# A nanobody against an HTH asnC-type domain

The surface we are looking at runs across a helix, some strands and a glycine-containing loop, with arginines standing among hydrophobic side chains. It belongs to an HTH asnC-type domain-containing protein from an uncultured Chloroflexota bacterium, and the binder covering it is a nanobody.

Here is the target: MSSALTPAPPLEPTPAKPRVLDERDARVLALLRERGAAPVMDVAKAIGVNPPAARAALSRLRLRGLVFLAGTAPRGARWGEGGPAVIWEAVPQESE

And here is the starting nanobody: EVQLVESGGGLVQAGGSLRLSCVASGITVEDTPLAWYRQPPGNERDWVATILLELIVYADSVKGRFTVSRDNAKNTLYLQMNSLEPEDTATYYCWDEDEDIWGQGTLVTVSS

This is the structural model for those sequences.
């Protein structure tokens, strides 16, 4: 007697070759992996782009599951601003 | 092309409430890091609150009294201010962190 349900197809996809990141996105991801969590202004400065371009890259990376919002940290003393900066961090890599 | 326009300021008695609006264009408030700041007369700008996606954080001085929210359909950020005190008197600004763009500000005066 089999009350076996027909198994649903696996929901997990077969591993696929990752899509190629555009050059800016790859540089942002590498930066975060090398230097650790950072605000968008530091990312922009380090890779030589304006902050909206850096955030667009961070947003694309977040949609791919490669970075996340890690919280806030004190902003450095710039123009007397005392509010926190939003911090982005790379999702940890699995061992190879 | 990014523009932020604050409104809703005015004169209110201590203990009162007021809701400020920040209407945005050139960005989407839902996924843009935005903040409220305030500048008391004769003082530096002070941080009030920050919002990005699900992250909302408040300065200690306003926690429990102020609430940030968004209306994505109107592309508008709100600051609900309750239990106002005279020290809340300031010009209130919204700020786009990515663009480093400020609105023109809206004045809130809280009388004793």
């Amino acid at each position: 007697m089999s009350s076996a349900l027909t198994p649903a197809p696996p929901l997990e996809p077969t591993p696929a070759k990752p899509r190629v990141l555009d050059e800016r996105d790859a540089r942002v991801l590498a930066l975060l992996r090398e230097r650790g969590a950072a605000p968008v202004m530091d990312v922009a400065k380090a890779i030589g782009v304006n902050p909206p371009a850096a955030r667009a890259a961070l947003s694309r990376l977040r949609l791919r599951g490669l970075v996340f919002l890690a919280g806030t940290a004190p902003r450095g003393a710039r123009w007397g601003e005392g509010g926190p900066a939003v911090i982005w961090e790379a999702v940890p890599q699995e061992s190879e | 092309e990014v523009q932020l326009v604050e409104s809703g300021g005015g004169l209110v008695q201590a203990g009162g409430s007021l809701r400020l609006s920040c209407v945005a264009s050139g960005i989407t408030v839902e996924d843009t890091p935005l903040a409220w700041y305030r500048q008391p007369p004769g003082n530096e700008r002070d941080w009030v609150a920050t919002i990005l996606l699900e992250l909302i954080v408040y300065a200690d001085s306003v926690k429990g009294r102020f609430t940030v929210s968004r209306d994505n359909a109107k592309n508008t950020l709100y600051l609900q201010m309750n239990s106002l005190e005279p020290e809340d008197t300031a010009t209130y600004y919204c700020w786009d962190e990515d663009e480093d763009i400020w609105g023109q500000g809206t004045l809130v005066t809280v009388s004793s």

Every structure and outcome you will meet comes from computation, with nothing measured at the bench. Residues are numbered sequentially along each chain, without an antibody numbering scheme. Substitutions are always in the binder, and each trial is compared with the working design, the best so far.

## Trial 1: E97I

We begin in CDR3, where E97 forms a salt bridge with the target's R75, and put in isoleucine. The variant comes out far behind in the prediction. It cannot be placed reliably on the target, which suggests that the charge pair helps anchor the loop.

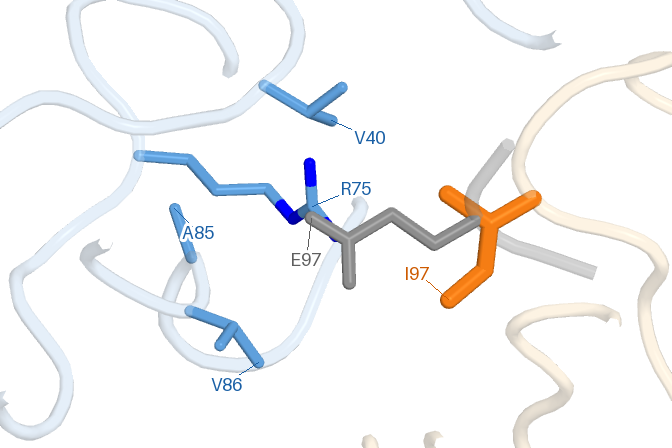
E97I near target V40, R75, A85 and V86, with the old side chain gray, the new one orange and target residues blue. Throughout, dashed lines are the polar contacts of just the one model drawn; the text follows the consensus of the predictions, so the two can differ.

## Trial 2: P33S + E99L

P33, in CDR1, rests against target R55, and E99, in CDR3, against target P52. Changing both leaves the prediction about level, so we keep the working design. Serine only grazes target V86, while leucine retains the proline contact. Both substitutions may be harmless, or their effects may cancel.

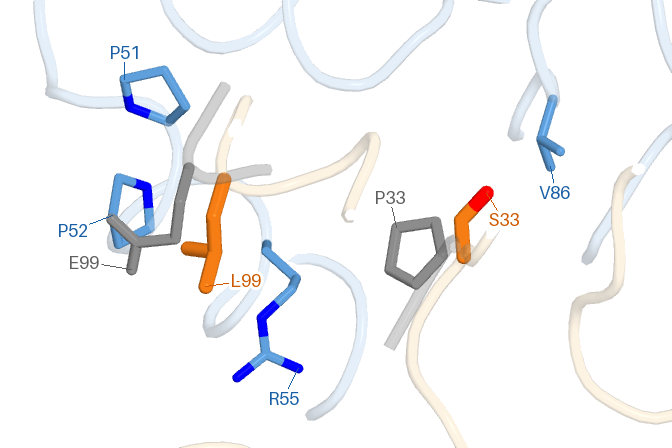
P33S + E99L with target P51, P52, R55 and V86.

## Trial 3: E54G

Now to CDR2, where E54 pairs with target R62. With glycine here, the design falls behind in the prediction. No dependable binding arrangement emerges. Glycine removes the side chain and also loosens the backbone, and either could be responsible.

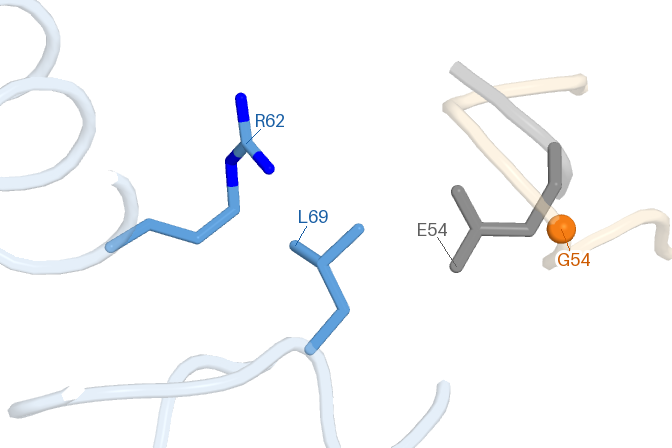
E54G beside target R62 and L69.

## Trial 4: L52Y

The binder's L52, also in CDR2, lies against target L69 and V86. Tyrosine comes out neither ahead nor behind, and leucine stays. The ring keeps those contacts and reaches target W88, but binder P33 loses touch with target R55, so the gain may be offset.

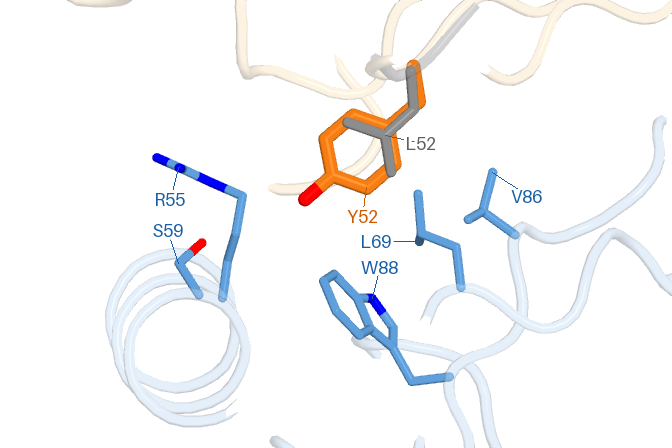
L52Y among target R55, S59, L69, V86 and W88.

## Trial 5: L55T

Further along CDR2, L55 sits against target G71 and V86. Threonine puts the design far behind in the prediction. Its position on the target becomes uncertain; a shorter, more polar side chain probably cannot cover this patch of strand as leucine does.

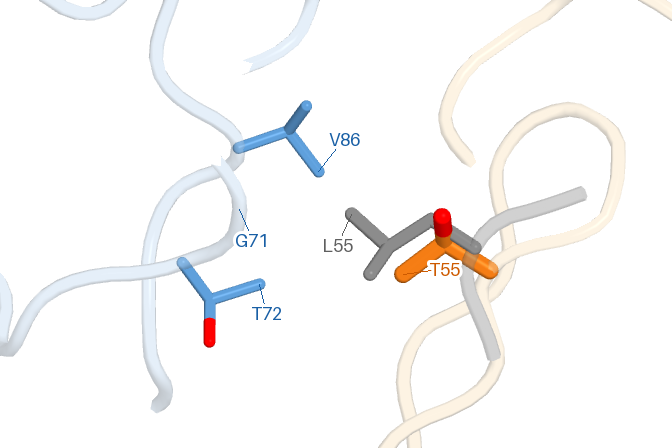
L55T next to target G71, T72 and V86.

## Trial 6: E97L

We return to E97, the partner of target R75, this time with leucine. The result lands far behind, again without a trustworthy model of the complex. Two differently shaped hydrophobic residues fare alike, pointing to the lost carboxylate as the likely cause.

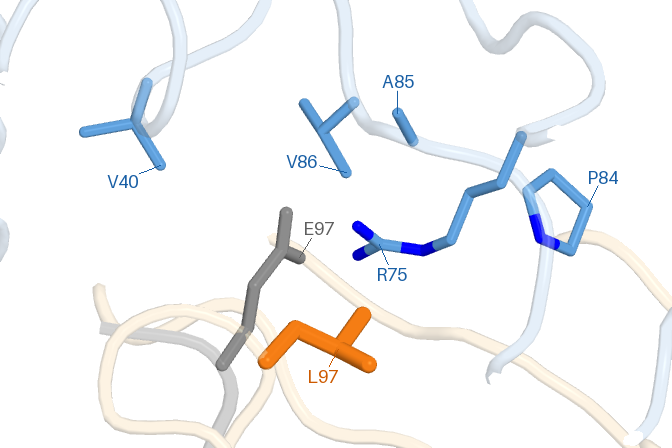
E97L with target V40, R75, P84, A85 and V86.

## Trial 7: E99Y

Binder E99, which leans on target P52, becomes tyrosine. This comes out ahead in the prediction, and E99Y enters the working design. The contact is still with that proline. Aromatic rings stack well against proline rings, which may explain a gain that leucine, tested alongside P33S, does not show.

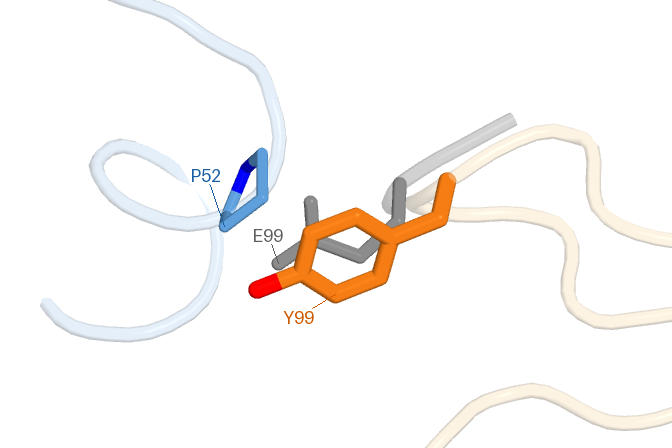
E99Y beside target P52.

## Trial 8: P33R

Next, arginine replaces binder P33, which touches target R55. The prediction leaves this variant far behind. No convincing complex forms in the model. Plausibly, a long positive side chain is hard to accommodate between the target's R55 and R75 with the rest of the binder as it stands.

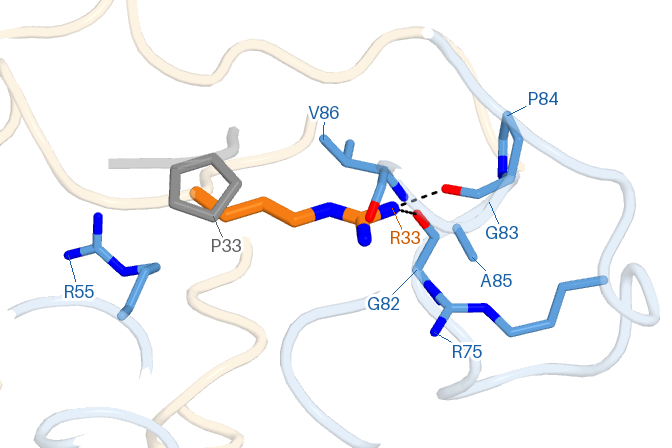
P33R near target R55, R75 and the stretch from G82 to V86.

## Trial 9: P33R + L52E

Here the same arginine comes with glutamate in place of binder L52, which now contacts target L69, V86 and W88. The pair comes out ahead, and both substitutions are carried forward.

The binder shifts on the target. Its R33 hydrogen-bonds to the backbone of target G82, G83 and P84, despite lying near the positive R75. Its E52 makes a salt bridge with target R55 and a hydrogen bond to the V86 backbone. Binder Y37, L53 and V57 gain contacts, while D31, L55 and W95 lose some.

Compare this with P33R alone: L52E turns a large loss into a gain, perhaps by balancing the charge and letting arginine settle against the loop. We have no test of L52E by itself.

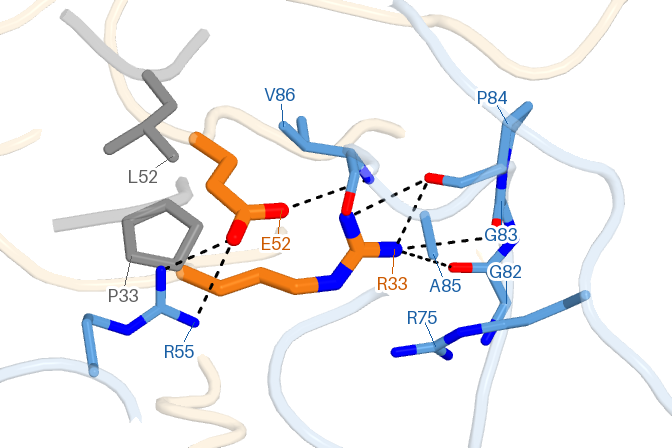
P33R + L52E with target R55, R75 and G82 through V86.

## Trial 10: D98A

In CDR3, D98 lies against target P51 and P52 and forms a salt bridge with R55. Trimming it to alanine sends the design far behind in the prediction. Alanine merely brushes P51. Binder E97 picks up a bridge to target R55, but that apparently cannot replace the aspartate's combination of charge and fit.

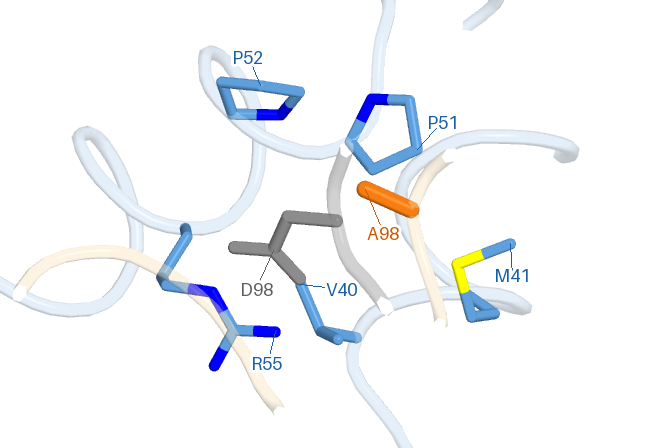
D98A with target V40, M41, P51, P52 and R55.

## Trial 11: E52A

What about alanine at binder E52, which engages target R55 and the backbone of V86? It finishes far behind the working design. The binder no longer has a well-defined placement, consistent with the glutamate supporting the arrangement that includes its R33.

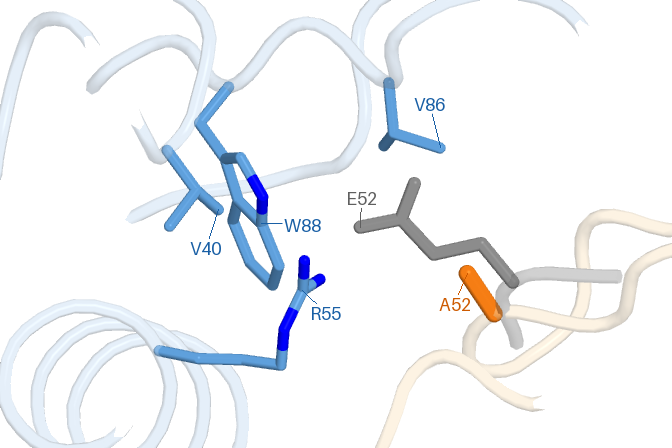
E52A near target V40, R55, V86 and W88.

## Trial 12: T32V

T32, in CDR1, has only a glancing contact with target R55. Swapping in the similarly shaped valine makes no real difference to the prediction, and threonine stays. Valine is just as peripheral, and the contacts gained elsewhere, by binder R33 and W47, bring no evident benefit.

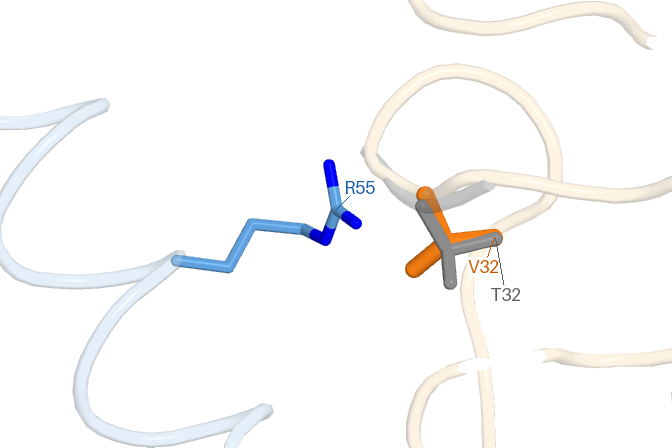
T32V beside target R55.

## Trial 13: E54Q

Glutamine now replaces binder E54, still paired with target R62. The two designs come out about even, so glutamate remains. The salt bridge is gone, and glutamine just skims target L69. That charge seems dispensable here; the earlier glycine result may reflect flexibility, though it comes from a different working design.

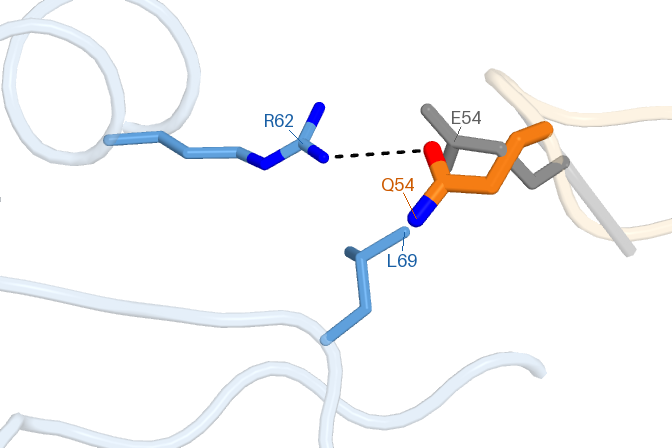
E54Q with target R62 and L69.

## Trial 14: R33K

Binder R33, hydrogen-bonded to the backbone of target G82, G83 and P84, becomes lysine. This comes out behind in the prediction. Lysine touches target V86 and remains near R75, but makes none of those hydrogen bonds. Arginine's broad guanidinium group, more than its charge, seems to be what suits this loop.

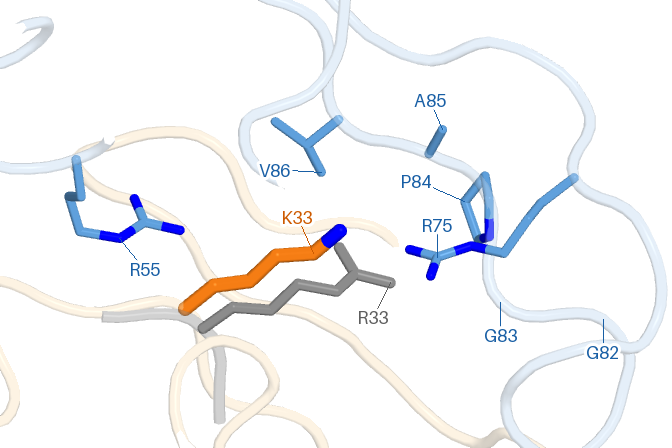
R33K near target R55, R75 and G82 through V86.

## Trial 15: E54P + V57P

Proline goes in at two CDR2 positions: E54, which pairs with target R62, and V57, which touches target P84. The prediction puts the variant far behind. We get no reliable placement. Proline restricts the backbone and may distort the loop, but we cannot say which substitution is responsible.

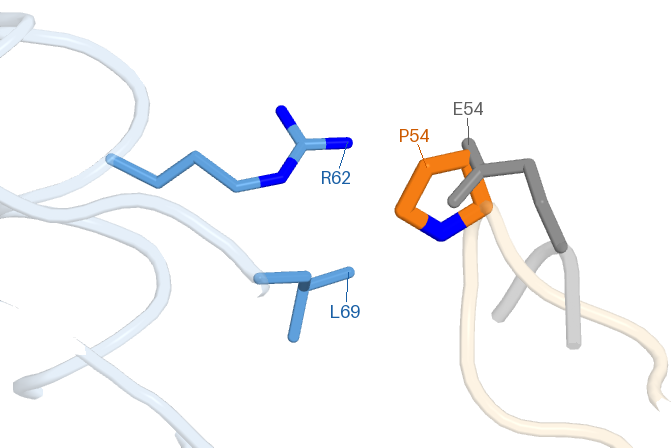
The E54P substitution beside target R62 and L69.

## Trial 16: L53D + D98S

Binder L53 contacts target L69 and W88, while D98 meets target P51, P52 and R55. Together, aspartate and serine come out behind. D53 keeps only L69 and forms no salt bridge; S98 keeps only P52. Binder R33 gains loop contacts, seemingly too little to compensate. The lost bridge to target R55 echoes D98A, although either substitution could contribute.

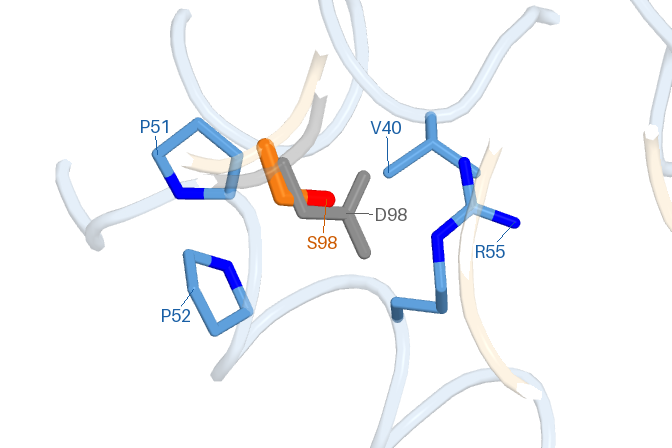
The D98S substitution with target V40, P51, P52 and R55.

## Trial 17: L53E

This time binder L53, against target L69 and W88, changes alone, to glutamate. It comes out far ahead in the prediction and joins the working design. E53 forms salt bridges with both target R55 and R62 while lying against L69, V86 and W88, and binder R33 adds a contact with target A85. Length probably matters: glutamate can cross the hydrophobic patch and reach arginines that the shorter aspartate misses.

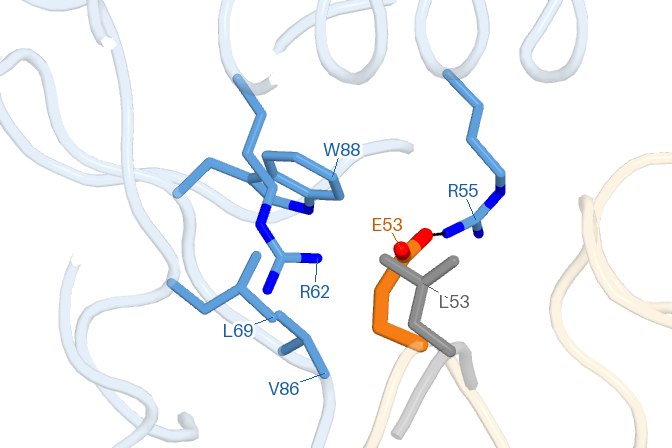
L53E with target R55, R62, L69, V86 and W88, the old binder overlaid on the new pose.

## Trial 18: D31T + R33W

Back in CDR1, D31 grazes target R55, and R33 holds the target's loop backbone and touches A85. With threonine and tryptophan, the design drops far behind. T31 remains marginal, while W33 rests against target R55 without the loop hydrogen bonds. Binder Y37, W47 and T50 all lose target G82, despite some new contacts elsewhere. Losing arginine is the likelier cause, given R33K, but this pair does not isolate it.

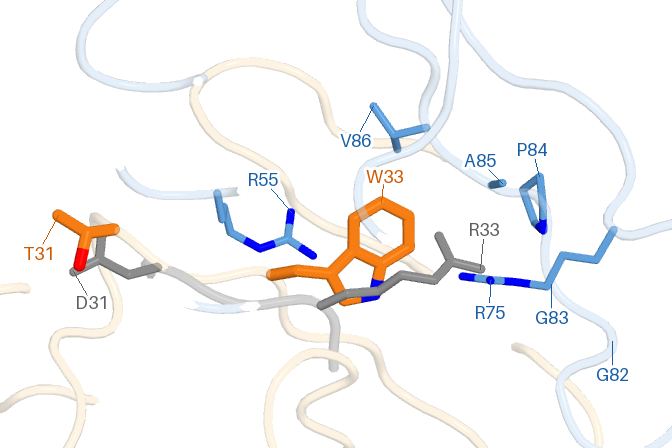
D31T + R33W with target R55, R75 and G82 through V86.

## Trial 19: T50E

Binder T50, in CDR2, hydrogen-bonds to the backbone of target G82. Glutamate here comes out behind in the prediction. It bonds to target G83 instead, while binder R33 loses G82 and A85, and binder L55 trades target T72 for L69. The longer, charged side chain probably disturbs the fit around the loop.

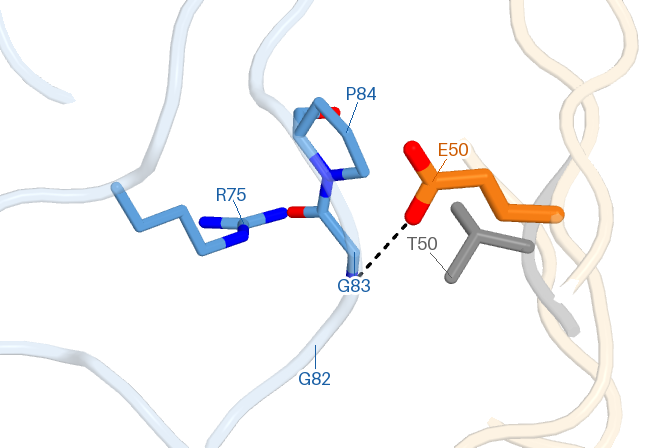
T50E near target R75, G82, G83 and P84.

## What this target wants

The best design carries P33R + L52E + L53E + E99Y and comes out far ahead of the start, with a confidently predicted interface.

Its sequence is: EVQLVESGGGLVQAGGSLRLSCVASGITVEDTRLAWYRQPPGNERDWVATIEEELIVYADSVKGRFTVSRDNAKNTLYLQMNSLEPEDTATYYCWDEDYDIWGQGTLVTVSS

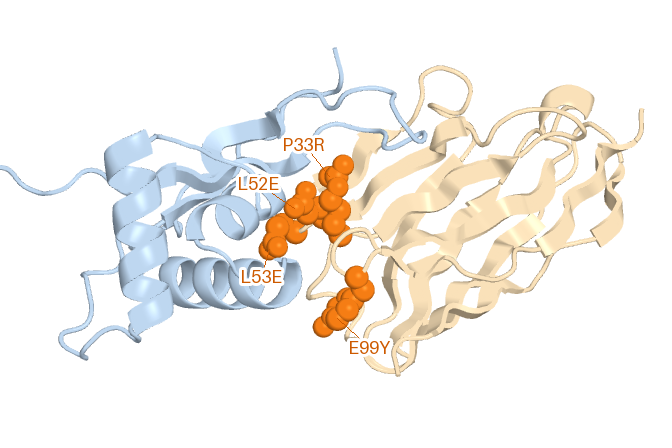
The final complex, with the target pale blue, the binder pale orange and side chains that differ from the start as orange spheres.

The predictions favor acidic side chains that reach the target's arginines: binder E52 and D98 for R55, E53 for both R55 and R62, and E97 for R75. The bridge from binder E54 seems optional, since glutamine does about as well.

At the target's G82 to P84 loop, they favor backbone hydrogen bonds from binder R33, provided E52 accompanies it, and the small T50 over glutamate. Framework residues Y37 and W47 also meet this loop, though neither is varied. For nonpolar contact, they favor leucine at binder position 55, against target V86, and tyrosine at 99, against target P52.

What fares poorly in the predictions is removing the acids at binder positions 52, 97 or 98, shortening L55 to threonine, putting lysine in place of R33, or introducing glycine at 54 or prolines at 54 and 57 together. Adding negative charge is not enough in itself: the predicted gains come where the side chain reaches an arginine and also fits the surface beneath it.